Interviewer: Let's set out the starting point. What is the target, and what is binding it?

Designer: The target is bacterial asparaginase, an enzyme that breaks down asparagine; the chain modelled may be only one domain of it.
Target sequence: MINASNKTKLVVCLSGGTIVKGSLNIRKYNRLSDYLNSQEADHFLTIYDAAMTGSKDKVVIINRNHIVWATPEK
The binder is an antibody Fv, a VH and a VL domain, numbered sequentially along each chain.
Starting VH and VL: VH: QVQLQESGPGLVAPSQSLSITCTVSGFSLTNYIVNWVRQPPGKGLEWLGMISWNGRTAYNSALKSRLSISKDNSKSQVFLKMNSLHTDDTARYYCARFEYGSFDYWGQGTTVTVSS VL: DIVLTQSPASLSASVGETVTITCRASGNLLDVLAWYQQKQGKSPQLLVYYADKLADGVPSRFSGSGSGTQYSLKINSLQPDDFGSYYCQHSNEVSTFGGGTKLEIK

Interviewer: How does that starting design sit?

Designer: In the model, target W69 lies near the middle, touched by VH I33 and F98 and by VL S91 and N92. VH W53 packs on target S33, L36 and A70, while VH R56 hydrogen-bonds to S15 and to the backbone of N65 and I67. VL covers I19, K21 and M52 through L30, and V11 and E73 through Y50. Structures and effects alike are computed, the effects from scores of the modelled interface; no experiment stands behind them.

Interviewer: Take the variant VH I33V + VH R56K + VH G101Y + VL S91F. Does it reduce the binder's affinity for the target?

Designer: Yes, predicted affinity falls by a large margin, so the parent stays. The model no longer places this variant confidently, so its new contacts can't be read. In the parent, I33 (CDR-H1) and S91 (CDR-L3) pack on target W69, G101 (CDR-H3) only brushes T71, and R56 (CDR-H2) has its hydrogen bonds to S15, N65 and I67. Lysine keeps the positive charge of R56 but has less hydrogen-bonding capacity, which may contribute. The four mutations can't be separated.

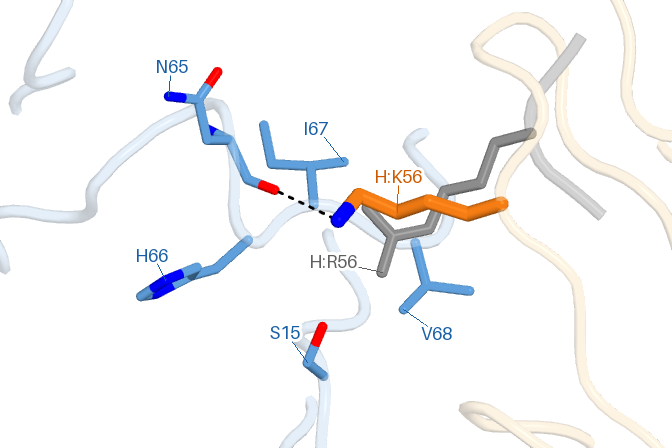
VH R56K near target residues S15, N65, H66, I67 and V68, with the old side chain in gray, the new one in orange and the target in blue. Each close-up shows one of several predicted models, with close polar atoms joined by dashes; the discussion ignores those that don't recur across predictions.

Interviewer: Would VH T30L + VH Y32F + VL E93M disrupt binding to the target?

Designer: No, predicted binding looks undisturbed, and the parent stays. In CDR-H1, T30 only grazes target S33 and N37, while L30 makes a backbone hydrogen bond to N37. Position 32 brushes R31 either way. In CDR-L3, E93 hydrogen-bonds to the backbone of G16 and packs on V68; M93 packs on S15, G16 and G17 instead. VH R56 loses its bond to S15 and its packing on V68. Methionine's greasy contacts probably make up for the lost polar one.

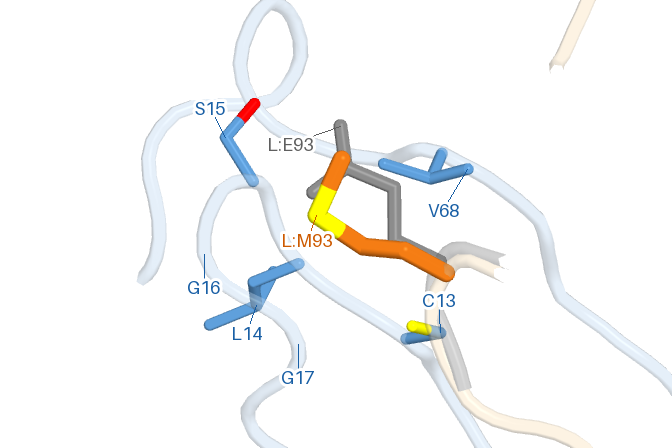
VL E93M beside target residues C13, L14, S15, G16, G17 and V68.

Interviewer: Is the VH S52W + VL S91M variant worse at binding than the parent?

Designer: No, the two are predicted to be comparable, so the parent is kept. S52, in CDR-H2, just reaches target V68. W52 packs on I67, V68 and W69 and hydrogen-bonds to the backbone of V68. M91, in CDR-L3, stays packed on W69 as S91 does. Against those gains, VH N31 loses its packing on R31, W53 its contact with A70, and R56 its bond to S15. The bulky tryptophan seems to buy new contacts at the expense of old ones.

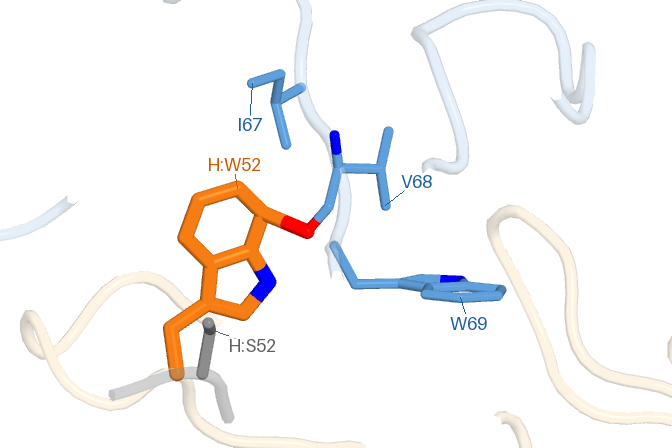
VH S52W against target residues I67, V68 and W69.

Interviewer: Is binding preserved, improved or reduced following VH N31T + VH Y32T + VL S91G + VL E93Q?

Designer: Reduced, and by a lot, according to the prediction; the parent stands. Again the model finds no trustworthy placement, so only the old contacts can be discussed. N31 (CDR-H1) packs on target R31 and hydrogen-bonds to S33 and D34, and its neighbour Y32 grazes R31. In CDR-L3, S91 packs on W69 and E93 bonds to the backbone of G16. Glycine has no side chain to offer W69, which may be part of the problem, but any of the four could be responsible.

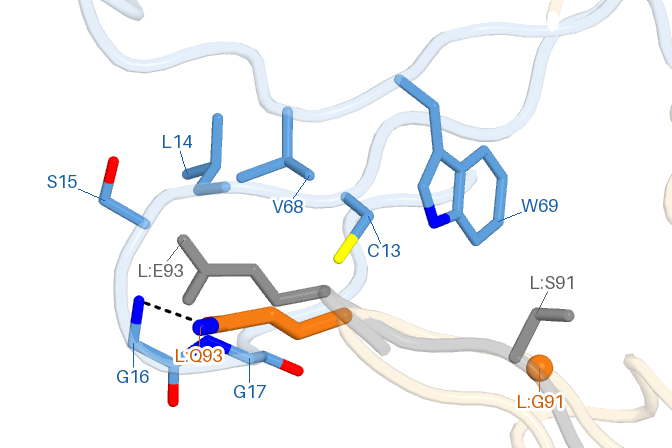
VL E93Q and VL S91G near target residues C13, L14, S15, G16, G17, V68 and W69.

Interviewer: Does the VH N31H + VH Y32L + VL K53N variant hold on to the target more tightly?

Designer: Seemingly yes: it is predicted to bind better, and all three mutations carry forward into a new parent. H31 still packs on target R31 and hydrogen-bonds to D34, while its bond to S33 now comes from the backbone. L32 gives up the slight touch on R31. In CDR-L2, K53 has no steady contact, whereas N53 packs on K74. Replacing lysine there also removes a positive charge near K74, a plausible help. VH G101 adds a backbone hydrogen bond to T71. The gain belongs to the set, not to any one mutation.

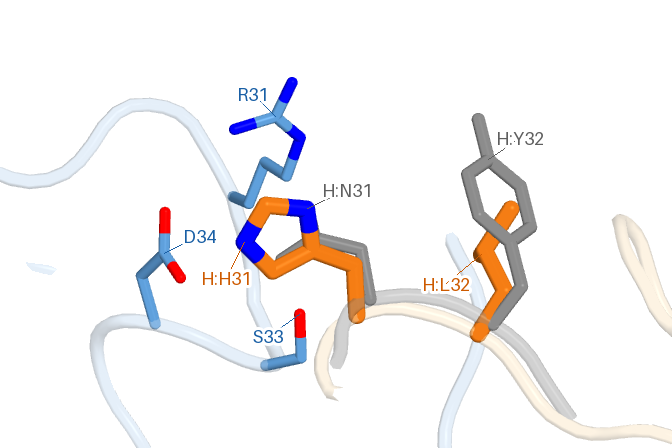
VH N31H and VH Y32L beside target residues R31, S33 and D34.

Interviewer: I'm worried VH G101A + VL L30M might wreck binding. Should I be?

Designer: No, it is predicted to enhance it, and both mutations join the parent. A101, in CDR-H3, packs on target W69, though the backbone bond from position 101 to T71 goes. VH Y100 now makes a backbone bond to T71. In CDR-L1, M30 keeps L30's packing on I19, K21, M52 and T53 and its backbone bond to K21, and reaches A51 as well. Methionine's long, greasy side chain probably suits that patch. VH R56 regains a bond to the backbone of I67, while VL Y50 loses one to T71.

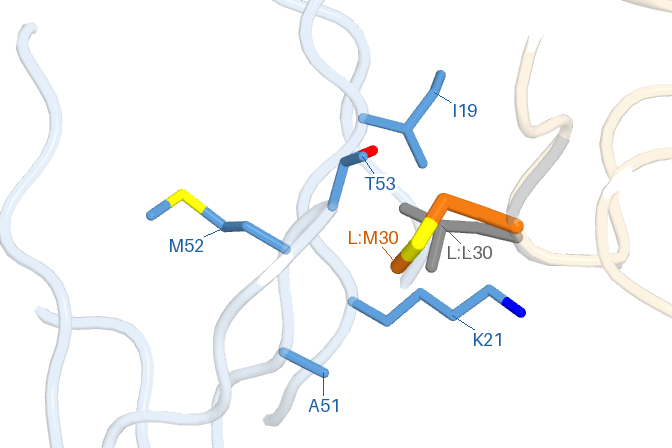
VL L30M over target residues I19, K21, A51, M52 and T53.

Interviewer: Does VH S52N + VH Y100G + VL Y49A reduce the binder's affinity for the target?

Designer: No, predicted affinity seems steady, and the parent stays. N52 hydrogen-bonds to the backbone of target V68, which S52 merely brushes. Y100, in CDR-H3, packs on P72, E73 and K74; G100 loses all that but keeps the backbone bond to T71. Y49, a VL framework residue, grazes E73 and K74, and A49 touches nothing steadily. VH H31 loses its backbone bond to S33, while VH W53 gains packing on W69. The surviving bond to T71 may help explain why so much lost side chain costs so little.

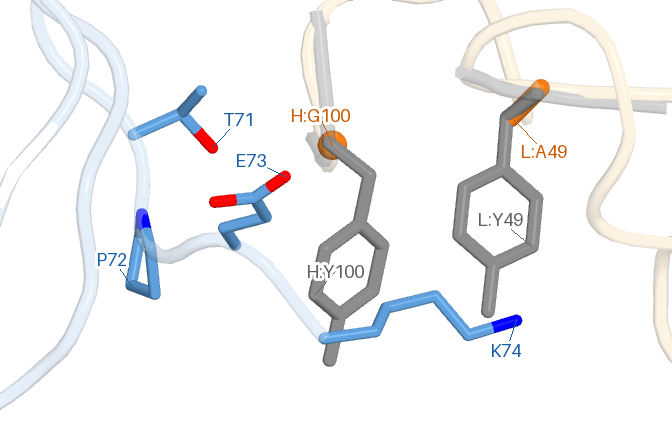
VH Y100G and VL Y49A near target residues T71, P72, E73 and K74.

Interviewer: Would VH T30L + VH A101I + VL M30Y + VL Y50D disrupt binding?

Designer: Yes, severely, by the prediction, so the parent is unchanged. L30 in VH brushes target S33 and N37 just as T30 does. I101 packs on V11 and T71 as well as W69. In VL, Y30 keeps the backbone bond to K21 but gives up packing on I19, A51 and M52. Y50, in CDR-L2, packs on V11 and E73 and bonds to the backbone of P72; D50 instead forms a salt bridge with K21 but puts its negative charge close to that of E73. That repulsion is a likely cost, though the mutations aren't tested apart.

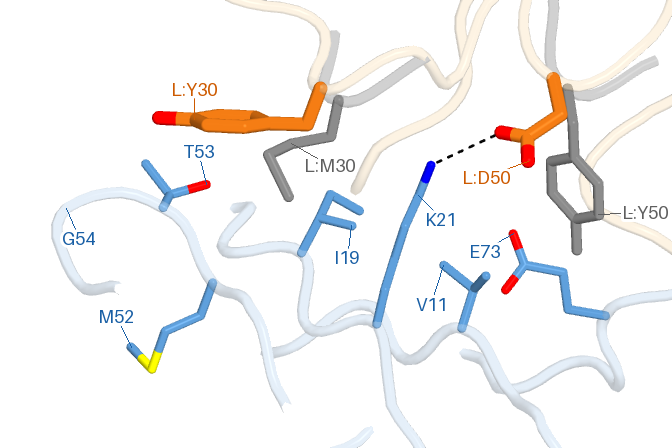
VL M30Y and VL Y50D around target residues V11, I19, K21, M52, T53, G54 and E73.

Interviewer: Is the VH L32Y + VH W53F + VH T57E + VL V94S variant worse at binding than the parent?

Designer: No, it's predicted to be better, and all four mutations go into the parent. Y32 restores the starting residue and its light touch on target R31. F53, in CDR-H2, still packs on S33 and L36 but drops W53's contact with A70 and its hydrogen bond to N37. Position 57, also in CDR-H2, and position 94, in CDR-L3, have no steady target contact before or after. The contacts don't explain this gain.

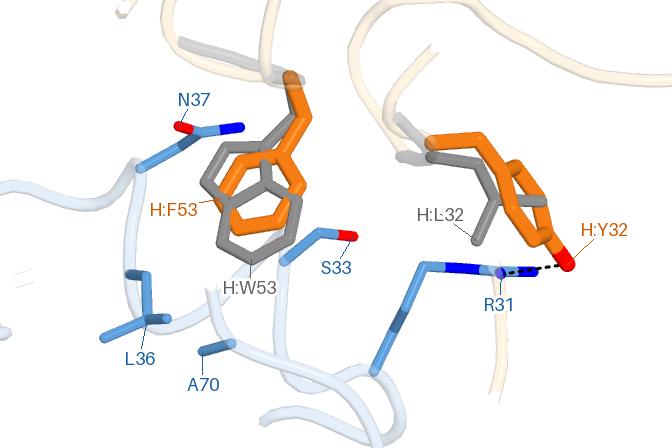
VH W53F and VH L32Y beside target residues R31, S33, L36, N37 and A70.

Interviewer: Is binding preserved, improved or reduced with VH F53L + VL D31Y + VL V32L + VL N92S?

Designer: Reduced, the prediction says, and the parent stays. L53 loses steady contact with target S33 and L36, perhaps because it lacks phenylalanine's broad ring. In CDR-L1, position 31 brushes K21 either way, and L32 packs on V11 and I19, which V32 only grazes. In CDR-L3, N92 packs on G17 and I19; S92 swaps that for a bond to the backbone of G17, keeping its own backbone bond to W69. VH R56 also loses its bonds to S15 and to the backbone of I67. The blame can't be divided.

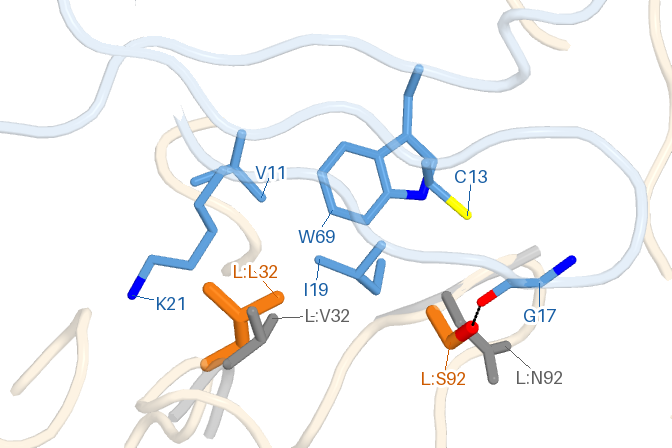
VL N92S and VL V32L near target residues V11, C13, G17, I19, K21 and W69.

Interviewer: Does the VH F53N + VH Y100P variant hold on more tightly?

Designer: Seemingly not; its predicted grip loosens greatly, and the parent is kept. N53 only grazes target S33 and N37, losing the packing on L36. P100 lightly touches T71 and P72, without Y100's backbone bond to T71 or its packing on P72, E73 and K74. Proline's backbone is less able to hydrogen-bond, which fits that loss. VH A101 and VL Y50 each pick up a bond to T71, evidently not enough to compensate.

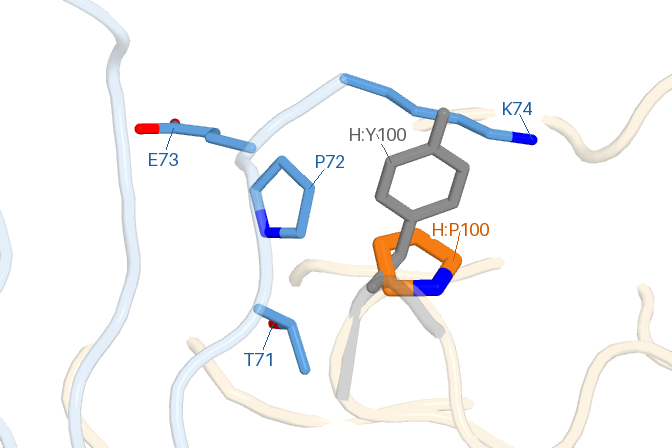
VH Y100P beside target residues T71, P72, E73 and K74.

Interviewer: I'm worried VH R56Y + VH A101S might wreck binding. Should I be?

Designer: Yes, binding is predicted to worsen drastically, and the parent stays. Y56 keeps packing on target V68 but loses R56's packing on I67 and every hydrogen bond, to S15 and to the backbone of N65 and I67. S101 stays packed on W69, as A101 is. The likelier culprit is therefore position 56, where uncharged tyrosine doesn't replace arginine's polar contacts, but the pair isn't split.

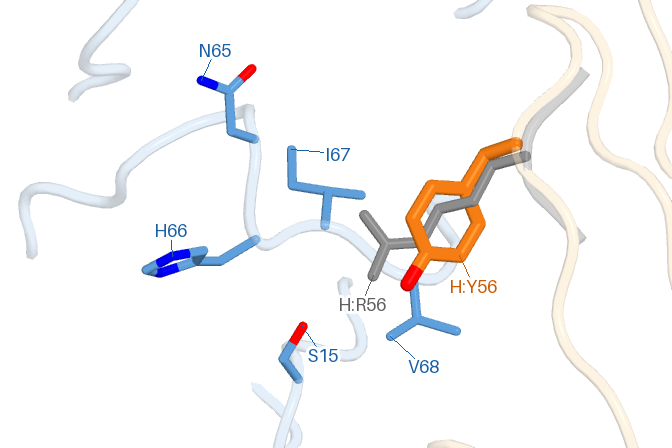
VH R56Y near target residues S15, N65, H66, I67 and V68.

Interviewer: Does VH Y32R + VH I33L + VL D31G reduce affinity?

Designer: Yes, affinity is predicted to decrease, so the parent holds. R32 brings a positive charge close to target R31, also positive, and that repulsion probably hurts. L33 only grazes W69, where I33 packs. In VL, position 31 still brushes K21, but without aspartate's negative charge. VH M50 loses its packing on V68, and F98 its packing on T71. Each change could contribute.

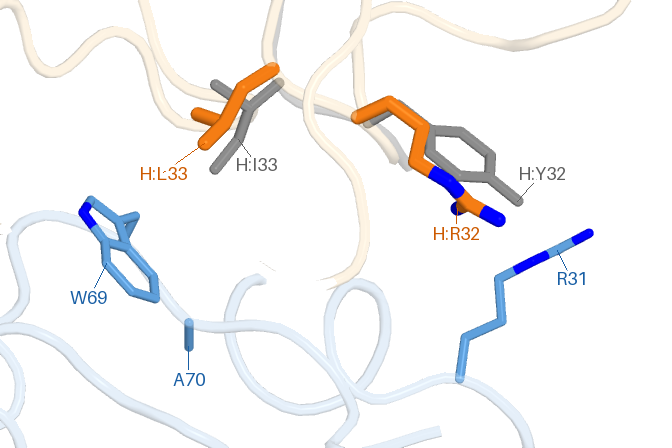
VH I33L and VH Y32R around target residues R31, W69 and A70.

Interviewer: Would VH N54Y + VH A101Q + VL E93Y disrupt binding?

Designer: Yes, it's predicted to bind worse, and the parent stays. Yet Y54, in CDR-H2, bonds to the backbone of target I67 and V68, where N54 just brushes N37. Q101 packs on V11 and W69 and hydrogen-bonds to T71 and to the backbone of P72 and E73. On the debit side, Y93 keeps V68 but loses E93's bond to the backbone of G16, VH Y100 loses its backbone bond to T71, and VL Y50 loses its bond to the backbone of P72. The contact list alone doesn't account for the decline.

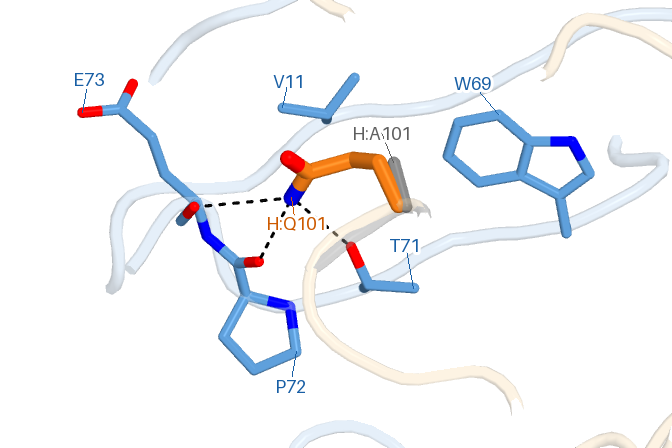
VH A101Q among target residues V11, W69, T71, P72 and E73.

Interviewer: Is the VH H31Y + VH F53L + VL Y50V + VL E93P variant worse than the parent?

Designer: Yes, far worse by the prediction, and the parent remains. Y31 packs on target N37, abandoning R31 and the hydrogen bond to D34. L53 again has no steady contact with S33 or L36. V50 barely reaches E73, losing Y50's packing on V11 and its bond to the backbone of P72. P93 packs on C13 and V68 without the bond to G16. The smaller, ringless residues at VH 53 and VL 50 probably leave the target less well covered, but four mutations share the loss.

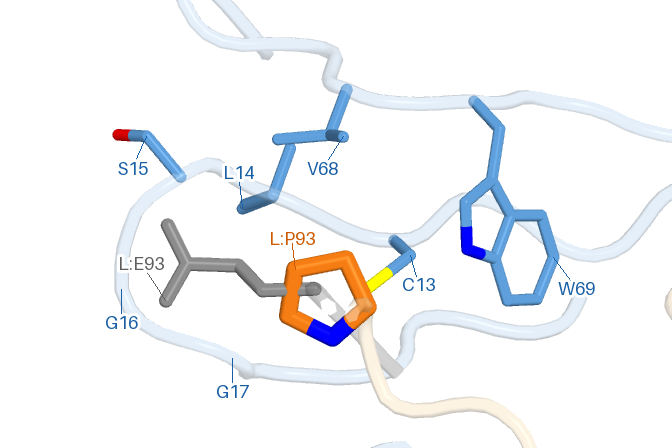
VL E93P beside target residues C13, L14, S15, G16, G17, V68 and W69.

Interviewer: So which design is best overall?

Designer: The parent that came out of VH L32Y + VH W53F + VH T57E + VL V94S. Relative to the start it carries VH N31H, W53F, T57E and G101A, and VL L30M, K53N and V94S. It is predicted to bind far better than the start, with moderate confidence in its modelled interface.
Final VH and VL: VH: QVQLQESGPGLVAPSQSLSITCTVSGFSLTHYIVNWVRQPPGKGLEWLGMISFNGREAYNSALKSRLSISKDNSKSQVFLKMNSLHTDDTARYYCARFEYASFDYWGQGTTVTVSS VL: DIVLTQSPASLSASVGETVTITCRASGNLMDVLAWYQQKQGKSPQLLVYYADNLADGVPSRFSGSGSGTQYSLKINSLQPDDFGSYYCQHSNESSTFGGGTKLEIK

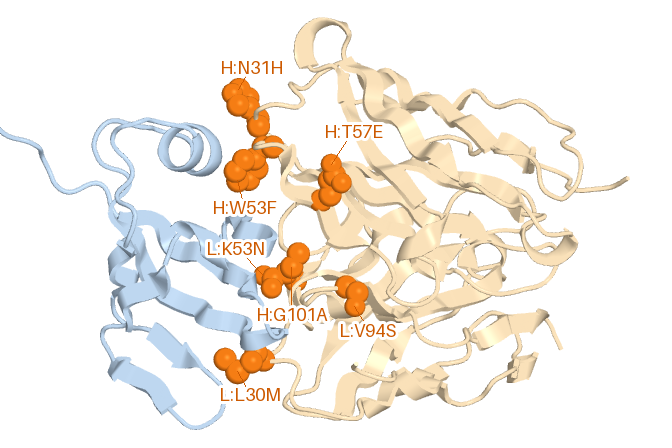
The whole final complex, with the target in pale blue, the binder in pale orange and the side chains that differ from the start as orange spheres.

Interviewer: What does this target want from a binder?

Designer: The predictions favor arginine at VH 56, bonding to S15 and the backbone of N65 and I67; lysine and tyrosine both appear in heavy losses. At VH 53 they favor an aromatic ring on S33 and L36, with phenylalanine in the best design and leucine and asparagine only in losing variants. VH 33 seems to want isoleucine against W69. VL 50 wants tyrosine beside V11, E73 and P72, not an acid or a small valine. VL 30 favors flexible, greasy methionine over I19, A51 and M52.

At VH 31, histidine does well near R31 and D34, while VH 32 tolerates several residues but should probably avoid positive charge near R31. At VH 101, alanine is the only replacement found in a gain. At VH 100, the backbone bond to T71 seems to matter more than the side chain: glycine is tolerated in its set, while proline appears in a large loss. VL 93 is less clear, since methionine holds even but glutamine, tyrosine and proline all sit in losing sets. Most of these mutations were tested in company, so each lesson is a lead, not a proof. And new contacts alone aren't a reliable guide: A101Q gains several in a variant that is still predicted to be worse.